Researcher: The target is a MarR-type helix-turn-helix protein from Actinomycetes, or possibly one domain of it: MVQLSFLVQGVLARMASEHDLSLIQVRLLGILRDRRPGMLELARLLGLDKSSMTGLVSRAEKRGLVRRVPSPDDGRAVLVELTAAGRELTGRCTAGMGREIAALTASLTTGERAQVTALAGKILGNAQETGAG

The starting binder is an antibody Fv: VH: EVQLQESGPSLVKPSQTLSLTCSVTGDSIKSDLWSWIRKFPGNKLEYMGYIETNGRTYYHPSLKSRISITRDTSKNQYYLQLNSVTTEDTATYYCASGLGGVWGAGTTVTVSS VL: DIVLTQSPATLSVTPGDSVSLSCRASQSVSKSLHWYQQKSHESPRLLIKYATQRESGIPSRFSGSGSGTDFTLSINSVETEDFGMYFCQQLYTNAATFGGGTKLEIK

Where do they meet?

Modeller: Mainly on helical target residues from Ala84 to Arg99, with Arg33 and Asp34, the strand residue Arg67, and Gly64 and Thr83 in loops. Target residues have no prefix, H: and L: mark the antibody's heavy and light chains, and numbering is sequential along each chain. All structures and effects here come from computation, not experiment.

Researcher: Would H:E52N help or hurt the interaction?

Modeller: Hurt, and badly, by prediction. In CDR-H2, H:Glu52 lies against Arg87 and forms a salt bridge with it. Asparagine is shorter and uncharged, so losing that bridge is a likely cause, though the mutant has no reliable pose to inspect.

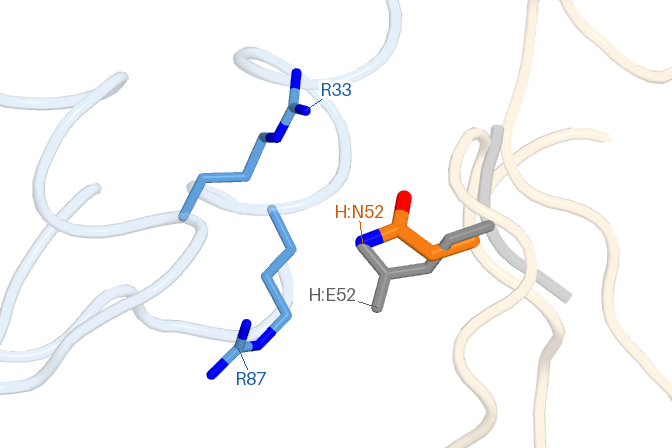
H:E52N near Arg33 and Arg87, with the old side chain gray, the new one orange and target residues blue. Each close-up shows one of several predicted models, with close polar atoms joined by dashes; the description keeps to bonds found in a majority of the models.

Researcher: Do H:L99I and L:Y92F together do anything to binding?

Modeller: Yes, they are predicted to weaken it greatly. H:Leu99 in CDR-H3 rests on Ala84 and Glu88, and its backbone hydrogen-bonds to Glu88. L:Tyr92 in CDR-L3 lies against Arg67 and Thr83. One change moves a branch point and the other removes a hydroxyl, but the mutant's placement is uncertain and neither can be blamed alone.

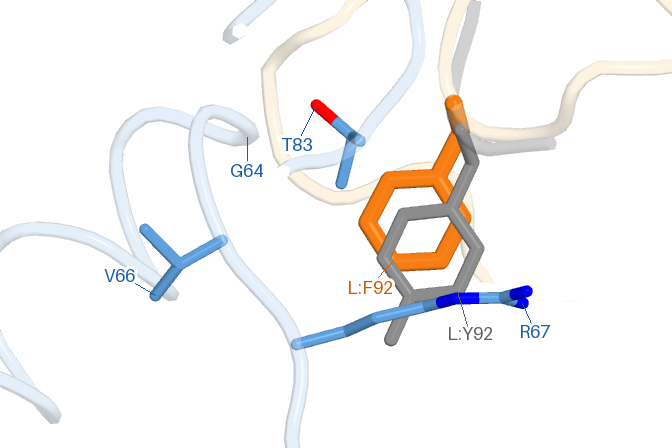
L:Y92F with Gly64, Val66, Arg67 and Thr83.

Researcher: Any binding penalty from H:G98D?

Modeller: Yes, a large predicted penalty. H:Gly98 in CDR-H3 only grazes Glu88 and Arg92. No dependable pose emerges with aspartate, which may crowd the loop or repel Glu88, even with an arginine nearby.

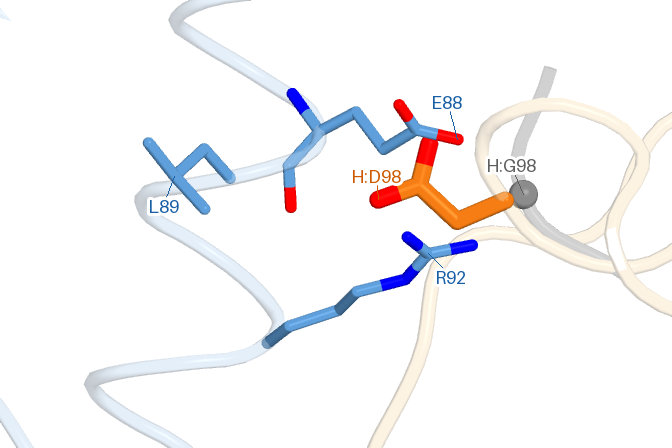
H:G98D overlaid on the parent's pose, with Glu88, Leu89 and Arg92.

Researcher: Is L:L91I bad news for binding?

Modeller: No, it's good news in the prediction, and this mutant becomes the parent. Both side chains rest on Ala85, and both residues make a backbone hydrogen bond to it. The backbone bond to Ala84 passes from L:Leu91 to L:Tyr92, while L:Tyr50 gains a hydrogen bond to Glu88. Isoleucine branches closer to the backbone, which may seat CDR-L3 a little differently.

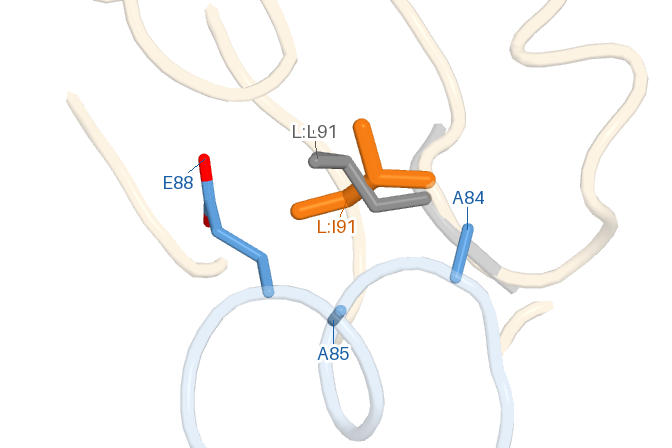
L:L91I with Ala84, Ala85 and Glu88.

Researcher: Would L:Y92K help or hurt?

Modeller: It is expected to hurt a great deal, and no convincing complex forms in the model. Besides its backbone bond to Ala84, L:Tyr92 offers a broad ring to Arg67 and Thr83. Lysine gives up that surface and would probably put a positive charge beside Arg67.

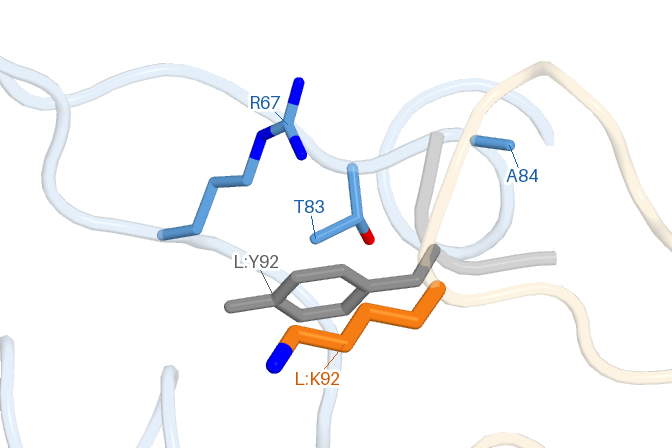
L:Y92K with Arg67, Thr83 and Ala84.

Researcher: Does combining H:D32Q with L:I91L affect binding?

Modeller: Yes, it weakens predicted binding. H:Asp32 in CDR-H1 forms a salt bridge with Arg92, whereas glutamine merely lies against it, and H:Ser31 loses its hydrogen bond to Arg99. Restoring L:Leu91 also undoes the bonds that came with isoleucine. That reversal could account for the drop, so the salt bridge's own worth stays unclear.

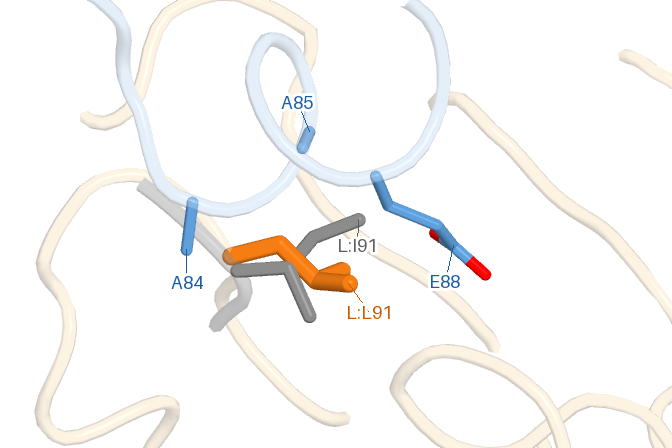
L:I91L with Ala84, Ala85 and Glu88.

Researcher: Any penalty from L:S30L with L:T93D?

Modeller: Yes, the model gives a penalty. L:Ser30 in CDR-L1 hydrogen-bonds to the backbone of Glu61 and Lys62, but leucine has no hydroxyl and just leans on Glu61. In CDR-L3, aspartate skims Arg67 and Ala84 as L:Thr93 does, gaining no salt bridge. L:Tyr50 also loses its bond to Glu88. The cost can't be assigned to either change.

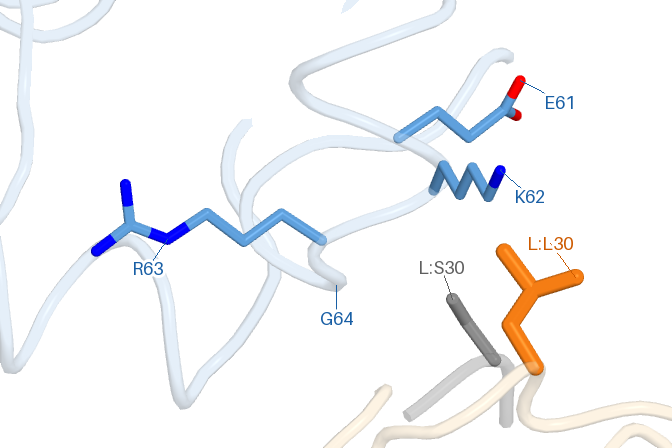
L:S30L with Glu61, Lys62, Arg63 and Gly64.

Researcher: Is H:E52D bad news?

Modeller: Yes, predicted binding is worse. In the current parent, H:Glu52 forms salt bridges with both Arg33 and Arg87. Aspartate keeps the charge but is one carbon shorter, and it hardly reaches Arg87. H:Thr53 also loses its hydrogen bond to Arg33, and H:Leu33 its packing against Glu88. Taken with the larger loss for asparagine, this suggests that both charge and reach matter.

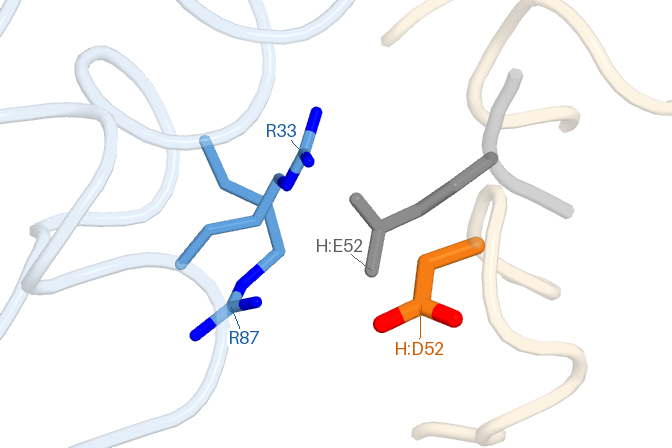
H:E52D with Arg33 and Arg87.

Researcher: Would L:S30T plus L:Y50N help or hurt?

Modeller: Neither, really, in the prediction, so the parent stays. L:Thr30 only brushes Glu61 and Gly64, without serine's bonds to the target backbone. In CDR-L2, L:Asn50 makes no lasting contact where tyrosine bonds to Glu88. These hydrogen bonds seem dispensable, perhaps because water can satisfy the same groups.

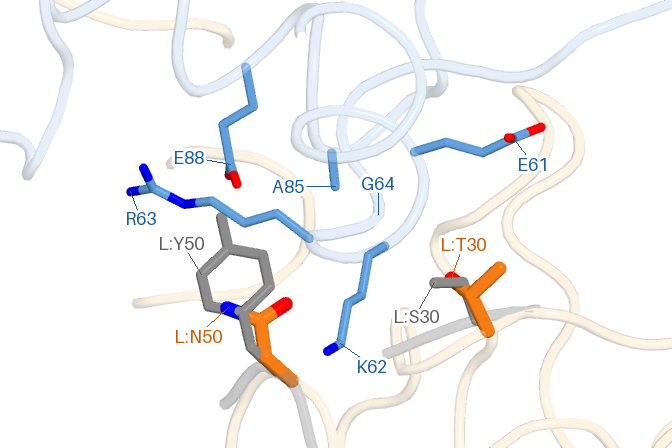
L:S30T and L:Y50N with Glu61 through Gly64, Ala85 and Glu88.

Researcher: Does H:S31A do anything to binding?

Modeller: Not really, it's predicted to be neutral. H:Ser31 in CDR-H1 hydrogen-bonds to Arg99, while alanine makes only glancing contact with Arg92, Ala95 and Arg99. The hydroxyl appears to add little.

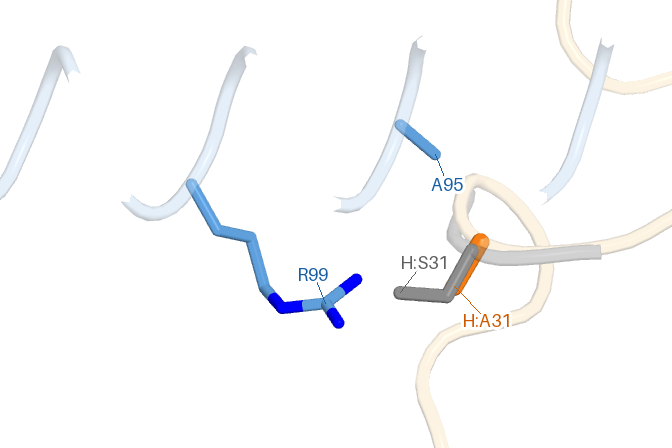
H:S31A with Ala95 and Arg99.

Researcher: Any penalty from H:S31G?

Modeller: None is predicted, and no bonus either. Glycine also gives up the Arg99 bond, staying just within reach of Arg92 and Ala95. This position apparently needs no side chain, and the parent keeps its serine.

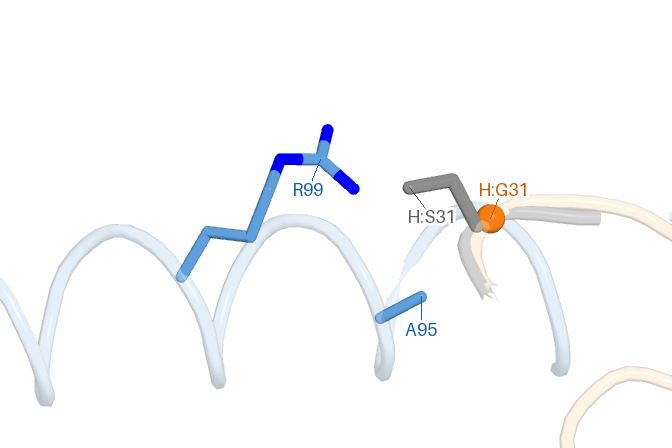
H:S31G with Ala95 and Arg99.

Researcher: Is L:S32H with L:Y92F bad news?

Modeller: Yes, very bad news for modelled binding. L:Ser32 in CDR-L1 hydrogen-bonds to the Gly64 backbone. Histidine keeps that bond, adds one to the Arg63 backbone, and presses against Gly64 and Ala85. L:Phe92 retains tyrosine's contacts and adds Gly64. Elsewhere, L:Ser30 loses its bond to Glu61, L:Tyr50 loses its bond to Glu88, and H:Asp32 sits near the like-charged Glu88. These shifts don't readily explain so large a drop. Both mutants containing L:Y92F fare poorly, which casts suspicion on it without isolating it.

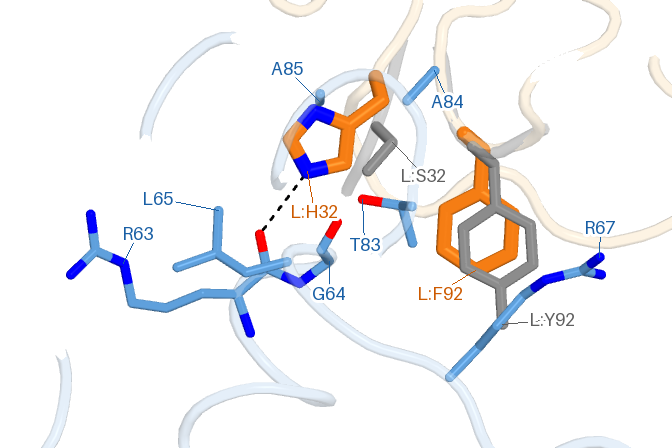
L:S32H and L:Y92F with Arg63, Gly64, Leu65, Arg67, Thr83, Ala84 and Ala85.

Researcher: Would H:Y50E help or hurt?

Modeller: Hurt, severely, according to the model, which finds no trustworthy pose. H:Tyr50 in CDR-H2 lays its ring against Arg87. Glutamate could in principle pair with arginine, but it removes that flat surface and adds an acid near H:Glu52. The ring seems more useful here than another charge.

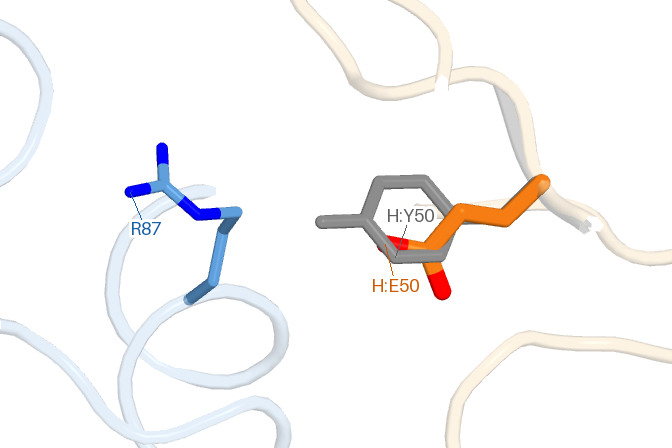
H:Y50E overlaid on the parent's pose, with Arg87.

Researcher: Does L:S32L with L:N94D alter binding?

Modeller: Yes, it strengthens predicted binding, and this mutant becomes the parent. L:Leu32 trades serine's bond to the Gly64 backbone for packing against Gly64, Thr83 and Ala85, small residues that suit a nonpolar side chain. In CDR-L3, L:Asn94 scarcely meets Ala84, whereas L:Asp94 forms a salt bridge with Arg87. H:Tyr50 gains a hydrogen bond to Arg87 too. The gain comes despite H:Asp32 nearing Glu88 and the loss of bonds from L:Ser30 and L:Tyr50. The credit belongs to the pair.

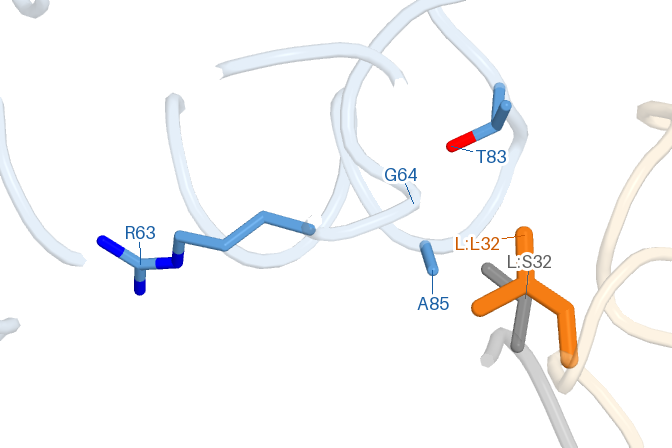
L:S32L with Arg63, Gly64, Thr83 and Ala85.

Researcher: Any penalty from H:N54E with L:L32A?

Modeller: Yes, a predicted penalty. H:Asn54 in CDR-H2 rests against Arg33, while glutamate ends up near the like-charged Asp34. L:Ala32 keeps only faint contact with Gly64 and Ala85, giving up leucine's packing. H:Glu52 loses both salt bridges, although L:Ser30 regains bonds to the target backbone. Repulsion, lost packing or both could be responsible.

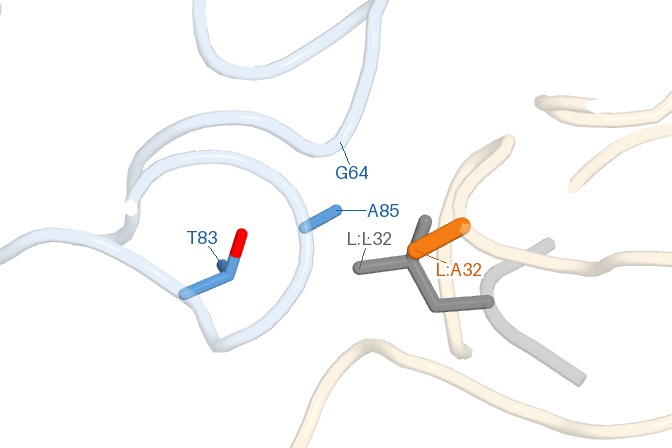
L:L32A with Gly64, Thr83 and Ala85.

Researcher: Which design is best overall?

Modeller: The one carrying L:L91I, L:S32L and L:N94D. Its modelled interface is confident, and it is predicted to bind far better than the starting antibody: VH: EVQLQESGPSLVKPSQTLSLTCSVTGDSIKSDLWSWIRKFPGNKLEYMGYIETNGRTYYHPSLKSRISITRDTSKNQYYLQLNSVTTEDTATYYCASGLGGVWGAGTTVTVSS VL: DIVLTQSPATLSVTPGDSVSLSCRASQSVSKLLHWYQQKSHESPRLLIKYATQRESGIPSRFSGSGSGTDFTLSINSVETEDFGMYFCQQIYTDAATFGGGTKLEIK

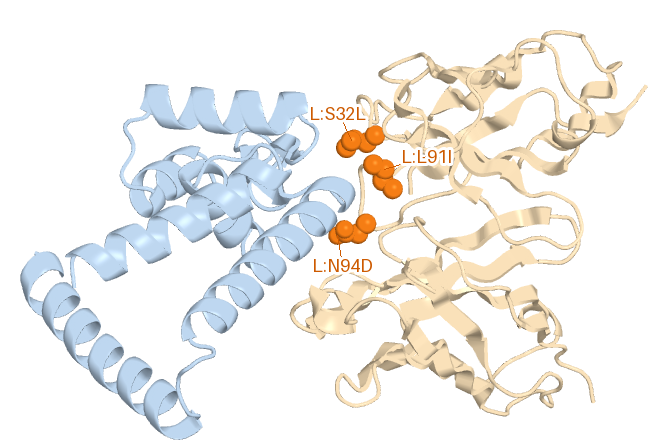
The whole final complex, with the target pale blue, the binder pale orange and side chains that differ from the start as orange spheres.

Researcher: What does this target want from a binder?

Modeller: The predictions favor surrounding Arg87 with a long acidic side chain at H:52, which also reaches Arg33, and a tyrosine ring at H:50. On the light chain, they favor isoleucine at L:91 beside Ala85 and tyrosine at L:92 against Arg67 and Thr83. Leucine at L:32 and aspartate at L:94 are favored as a pair, adding nonpolar packing and another salt bridge to Arg87. H:Asp32 at Arg92 and H:Leu99 at Ala84 and Glu88 are sensible to keep, though neither is changed alone. The hydrogen bonds from H:Ser31, L:Ser30 and L:Tyr50 appear to matter little.

The predictions argue against shortening or neutralizing H:Glu52, putting lysine at L:92, and putting an acid at H:50 or H:98. Glutamate at H:54 and phenylalanine at L:92 are suspect on less direct evidence. Despite the many arginines here, negative charge seems useful only where it reaches one without sacrificing packing or crowding the target's own acidic residues.